# Minibinder substitutions against a streptococcal HEPN domain protein

The target is the MAE-28990/MAE-18760-like HEPN domain-containing protein from Streptococcus.

Target sequence: MTEYEKLKMEINHFINVISIYEKSIMGIPNVLNNLFEIQIESISEDLFEQEYRLQIKNRDNFEAIVKIMKSNSILMLYNLVESTIRVSMLDYYSCLNDKQLSFSQAIESIQKLWVKNHLNQTNSNELNQKVFNLILNVINNNYSVEIERESFHLSGNADVKEMKRILETHGITYNNDSFRDFGGALLTIKNKRNYLAHGNISFEDNGGRFSIQDINELKDKTYQCLDYFISLINSAITNQEFMSQDL

Starting binder sequence: MDEIPEEDIRALKRMAERLLKRFQERRDDNGDDDDDGDILADLFVEFWKEFEKEQRKLRARRRRR

Co-folded model of the target and the binder:
């Protein structure tokens, strides 16, 4: 079972629990009414009202918990997005690095990424020598084009726009129309995760903005979007799209 | 290439200097330090294409001899 499949299973279970709890809340007043209707003669009006008020207070507390759980499902969806992008790109780098390409064997996008990683911003005093040394080593085939795993960073920006940027940076072709339906959902997940993480909104207040149907829609669109992204990376690996077709 | 002639080393140093001159010109036009790595990478790949083109010309001339 892949990490992606494991995380989806966790999310599916959690959302199912939310749905069960929400249905339980909707039934609480009906259960109370049925209980007291059976025992009408034995229950005073004062006692019934005290019991009813206690049940309402417990319902409000339970509703708050369900709202908090809805916010956590959004965090879990964001974690799936970020984890899946990271794992996919690390797999891509592993396959690329195994080829031990010379500079000329890599496509231009990979050449640029590799050069950028090697020529990190330095003071101008050293840049001339560093550029000269890199040119010399590339000419002599002294370097394999390898991308370090540590050079890949995601930090709270994982959405469709970021996926497209990553694909373009790596020279991986994608169909814009295949992403069209997911941008709103992934942007919502990213923005709400960032607001929750920074304390800009409470978990209860955020969760109160979403029905269970809204949460399921976010989930379904996330899964479809990530399935497409994974398929692009797997295709790029299988077809070795990081290699130049030139001699 | 076990050994690189000194005149070729000087030519490579001039190439590096030209790359950095163009980097400074593009950096001044852009005005945003955050793009420096991208500008350097773009220029390096441009110079590499020129280098490969010149090497193909040299190999073609040698084959005619």

The structures here, and the binding outcomes drawn from their interfaces, are computed rather than measured.

## Lys49Ala

Lys49Ala, in the binder's helix 2, is predicted to be neutral. Alanine gives up the salt bridge to target Glu108, while binder Trp48 gains a hydrogen bond to target Ser104. The ion pair seems either dispensable or compensated, and the starting design remains the incumbent.

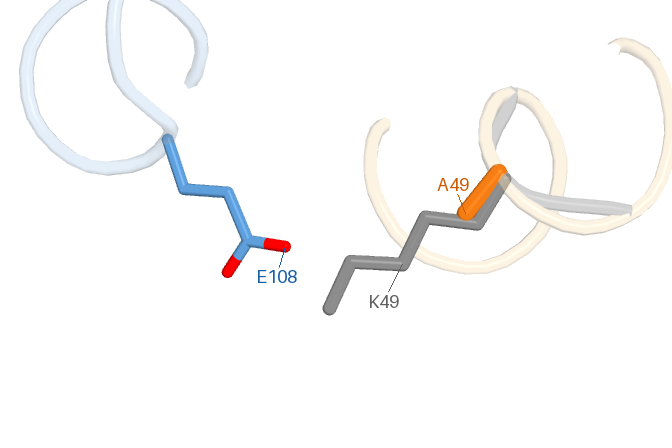
Lys49Ala beside target Glu108, with the old side chain gray, the new one orange and target residues blue. In every panel, a dashed line is a polar contact in that particular model; the text counts only contacts that most of the models share.

## Lys13Arg, Gln24Arg and Trp48Met

This candidate is predicted to bind better and becomes the incumbent. In helix 1, Arg13 lies against target Phe132 as lysine does, and position 24 has no persistent partner either way. Met48 keeps target Phe103 and Ile139 but trades Val138 for Ile135, while binder Phe44 picks up Val138. Flexible methionine may fit this hydrophobic patch better than a rigid indole, though no substitution is tested alone.

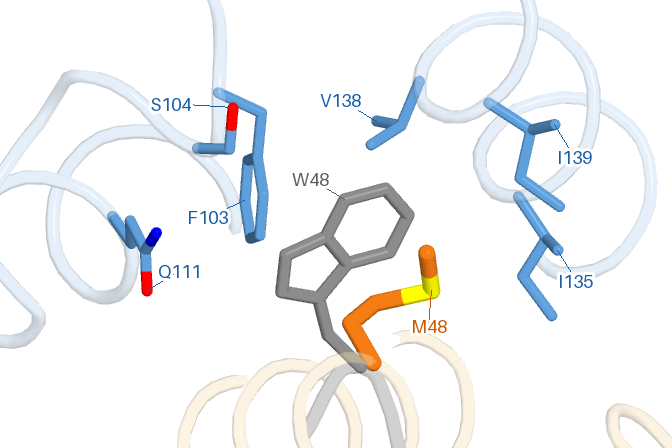
Trp48Met among target Phe103, Ile135, Val138 and Ile139.

## Ile9Leu, Gly37Met and Phe44Tyr

Together these come out behind in the prediction and are dropped. Position 9 still only grazes target Phe132, while Met37 adds packing against target Lys116, Leu119 and Asn120. Tyr44 loses target Val138 and hydrogen-bonds to the backbone of Leu134 and Ile135. Those bonds may not repay the cost of burying a hydroxyl among nonpolar side chains.

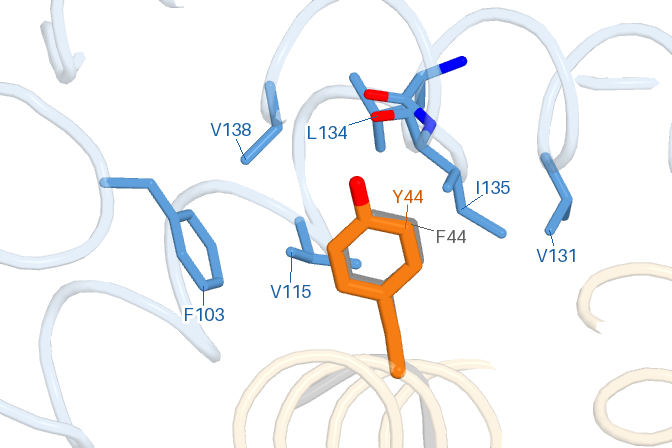
Phe44Tyr with target Phe103, Val115, Leu134, Ile135 and Val138.

## Leu40Lys

Leu40Lys alone is predicted to be strongly deleterious, so leucine stays. From helix 2, leucine rests against target Leu119 and Leu127, whereas lysine hardly reaches either. The likely penalty is exchanging hydrophobic packing for a charge that neither target leucine can satisfy.

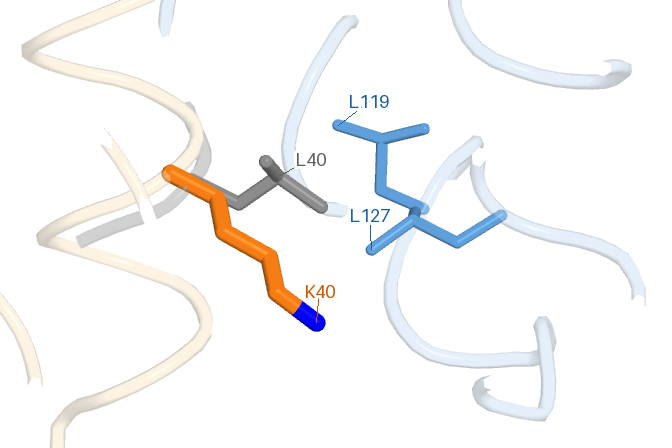
Leu40Lys next to target Leu119 and Leu127.

## Glu17Met, Phe44Glu and Phe51Leu

The prediction puts this candidate far behind the incumbent. It cannot be placed reliably on the target, so only the old contacts are informative. Binder Glu17 skims target Asn128, binder Phe51 meets target Ile139, and binder Phe44 sits among target Phe103, Val115, Leu134, Ile135 and Val138. A carboxylate in that greasy pocket is the leading suspect.

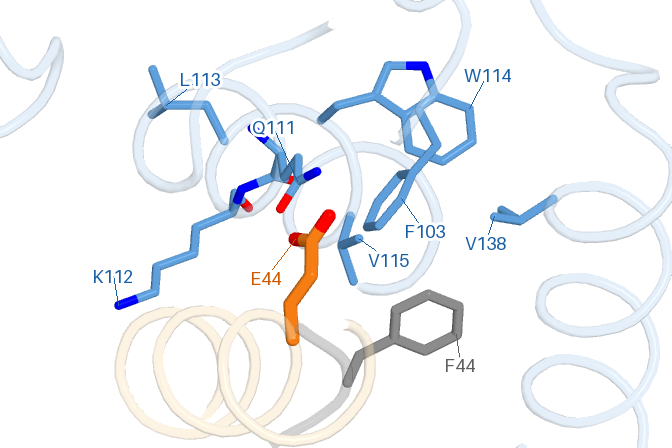
Phe44Glu overlaid on the incumbent's pose, near target Phe103, Val115 and Val138.

## Ala41Asp, Asp42Tyr and Met48Val

This trio is predicted to bind far worse and is discarded, again without a trustworthy binding mode. In the incumbent, Ala41 fits against target Lys112, Val115 and Lys116, Asp42 forms a salt bridge with target Lys112, and Met48 covers target Phe103, Ile135 and Ile139. Crowding at 41, a lost charge at 42 and shorter reach at 48 could all contribute.

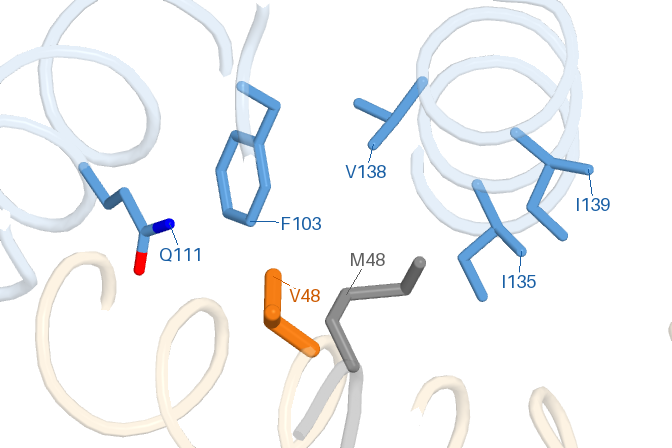
Met48Val superimposed on the incumbent's pose, with target Phe103, Ile135 and Ile139.

## Leu58Met

Predicted binding is essentially unchanged by Leu58Met, and the incumbent stands. This far along helix 2, neither side chain makes lasting contact with the target, which probably explains the indifference.

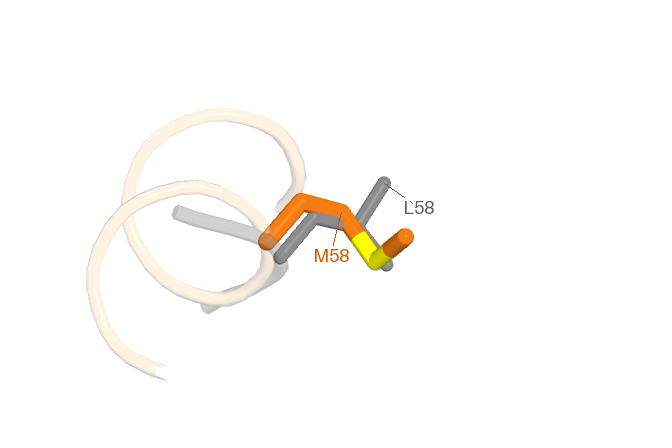
Leu58Met, with no target residue near enough to draw.

## Leu20Val

Leu20Val comes out ahead in the prediction and is carried forward. The helix 1 valine keeps target Leu127 and Asn128 and adds Val131. Binder Ala16 also gains target Val131, binder Phe23 reaches target Thr122, and binder Arg27 hydrogen-bonds to target Asn123, although binder Leu40 loses target Leu127. Gains spread along the helix suggest that the shorter side chain lets it seat more snugly.

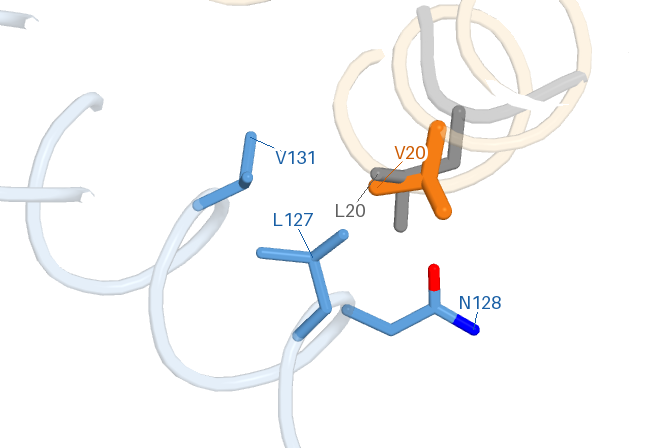
Leu20Val against target Leu127, Asn128 and Val131.

## Asp8Glu, Ala16Val and Phe47Leu

The combination is predicted to be deleterious and is not kept. Position 8 remains unengaged, Val16 adds target Asn128, and Leu47 finds target Ile135. However, binder Met15 loses Ile135, and binder Val20 and Arg27 lose their respective contacts with target Val131 and Asn123. Extra bulk at 16 may unseat helix 1, making local gains costly elsewhere.

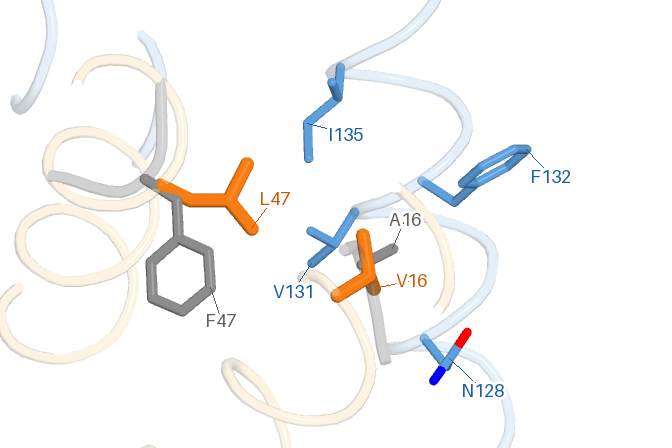
Ala16Val and Phe47Leu with target Asn128, Val131, Phe132 and Ile135.

## Glu3Pro

Glu3Pro comes out level in the prediction, leaving the incumbent in place. Neither residue engages the target consistently, and the binder's N-terminal loop presumably accommodates proline's restricted backbone.

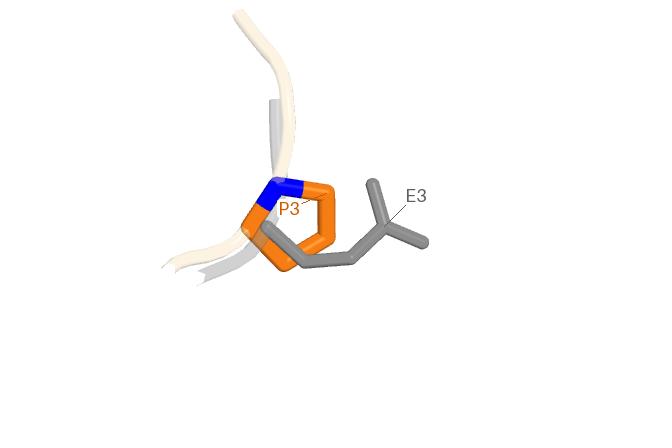
Glu3Pro, with no target residue within drawing distance.

## Ile4Pro

Proline at position 4 is predicted to be neutral and is not adopted. The loop isoleucine only brushes target Leu136 and Asn140, so losing those contacts appears to cost little.

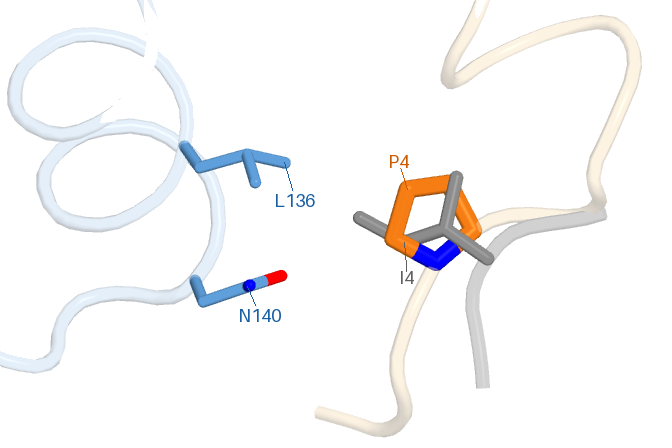
Ile4Pro near target Leu136 and Asn140.

## Leu12Val, Met15Phe and Ala41Tyr

This candidate falls far behind in the prediction and is set aside. Val12 keeps target Phe132 but exchanges Ile139 for Ile135, which Phe15 no longer contacts. Tyr41 loses target Lys116, and helix 1 gives up its links to target Thr122, Asn123 and Gln129. A large ring in alanine's place could wedge the surfaces apart, though the other substitutions may share responsibility.

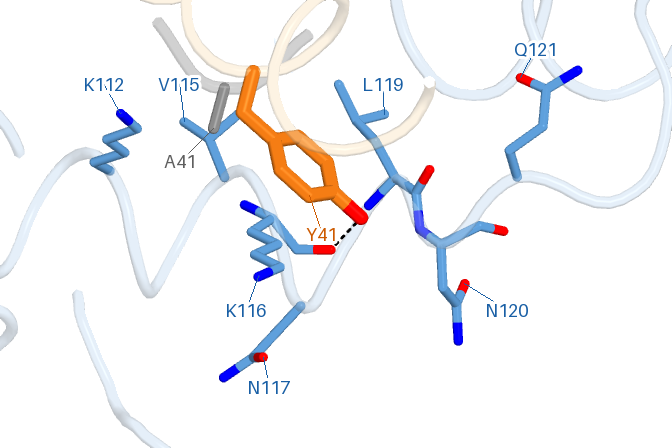
Ala41Tyr beside target Lys112, Val115 and Lys116.

## Arg13Ser, Asp36Ser and Ala41Glu

Much worse binding is predicted for these three, so the incumbent holds. Ser13 retains target Phe132 but lacks the hydrogen bond to target Gln129 that arginine makes in the current incumbent. Ser36 loses target Thr122, and binder Met15, Phe23 and Arg27 also shed contacts. Glu41 keeps alanine's neighbours without forming a salt bridge to target Lys112 or Lys116, hinting that size matters more here than complementary charge.

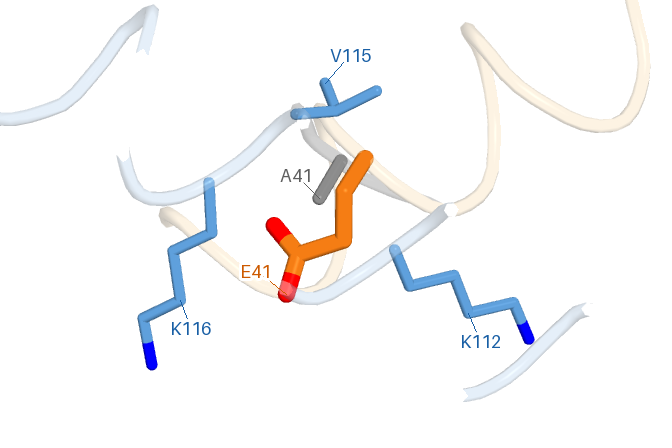
Ala41Glu with target Lys112, Val115 and Lys116.

## Leu12Ala, Phe23Tyr and Asp36Ala

The prediction has this candidate roughly tied with the incumbent, which stays. Ala12 keeps target Phe132 and trades Ile139 for Ile135 and Leu136, while binder Asp8 and Ile9 pick up target Ile139 and Leu136, respectively. Tyr23 and Ala36 lose target Thr122, and the hydrogen bonds to target Gln129 and Asn123 disappear. Repacking near the start of helix 1 may offset these losses.

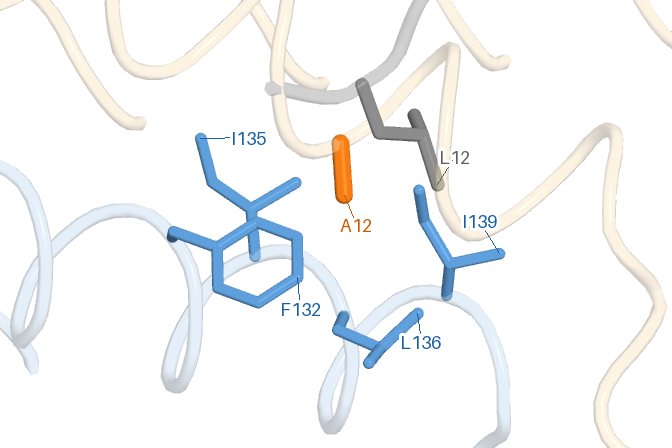
Leu12Ala among target Phe132, Ile135, Leu136 and Ile139.

## Leu40Val, Phe44Trp and Arg56Gln

These substitutions are predicted to be severely deleterious and are rejected. No dependable complex emerges, leaving the new contacts unknown. In the incumbent, Leu40 meets target Leu119, Phe44 occupies the hydrophobic pocket, and Arg56 just skims target Leu247. Tryptophan may overfill the pocket, and valine may fall short of Leu119.

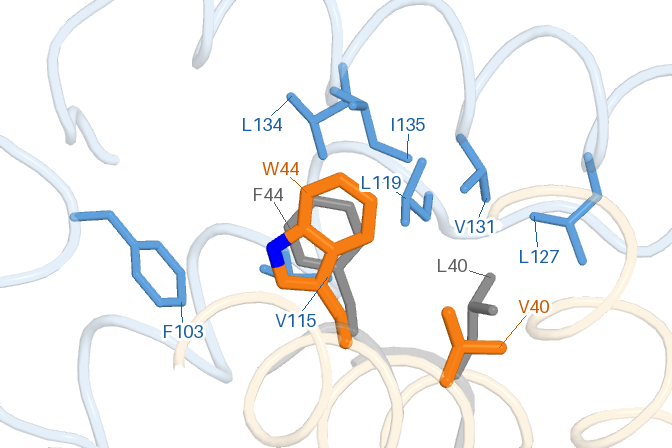
Phe44Trp and Leu40Val laid over the incumbent's pose, with target Phe103, Val115, Leu119, Leu127 and Ile135.

## The resulting design and what the target favors

The best design carries Lys13Arg, Leu20Val, Gln24Arg and Trp48Met. It is predicted to bind far better than the start, with a confidently modelled interface.

Final binder sequence: MDEIPEEDIRALRRMAERLVKRFRERRDDNGDDDDDGDILADLFVEFMKEFEKEQRKLRARRRRR

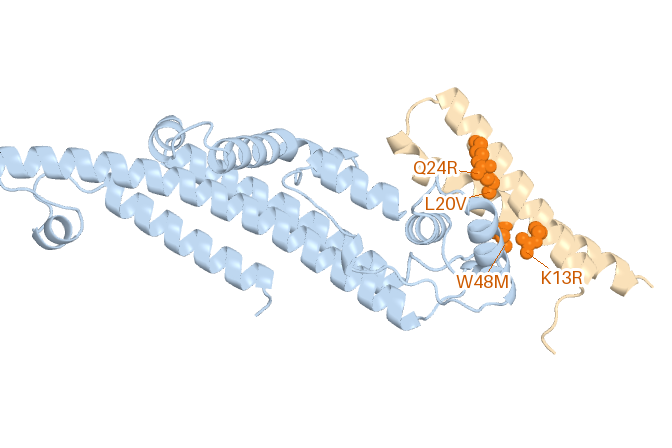
The whole final complex, with the target pale blue, the binder pale orange and the substituted side chains as orange spheres.

The predictions favor a closely fitted hydrophobic face across both binder helices. On helix 2, that means phenylalanine at 44, in the pocket lined by target Phe103, Val115, Val131, Leu134, Ile135 and Val138, flanked by leucine at 40, small alanine at 41 and flexible methionine at 48. On helix 1, valine at 20 against target Leu127, Asn128 and Val131 is the only individually established predicted gain, with binder Leu12, Arg13 and Ala16 covering target Phe132.

Around this core, binder Asp38 and Asp42 pair with target Lys116 and Lys112. The binder's Lys49 salt bridge appears optional, and positions 3, 4 and 58 tolerate the substitutions tried.

The predictions disfavor lysine at 40 most directly. They also argue against a hydroxyl, charge or larger ring at 44, and against added bulk at 16 or 41, though those lessons come from combined substitutions.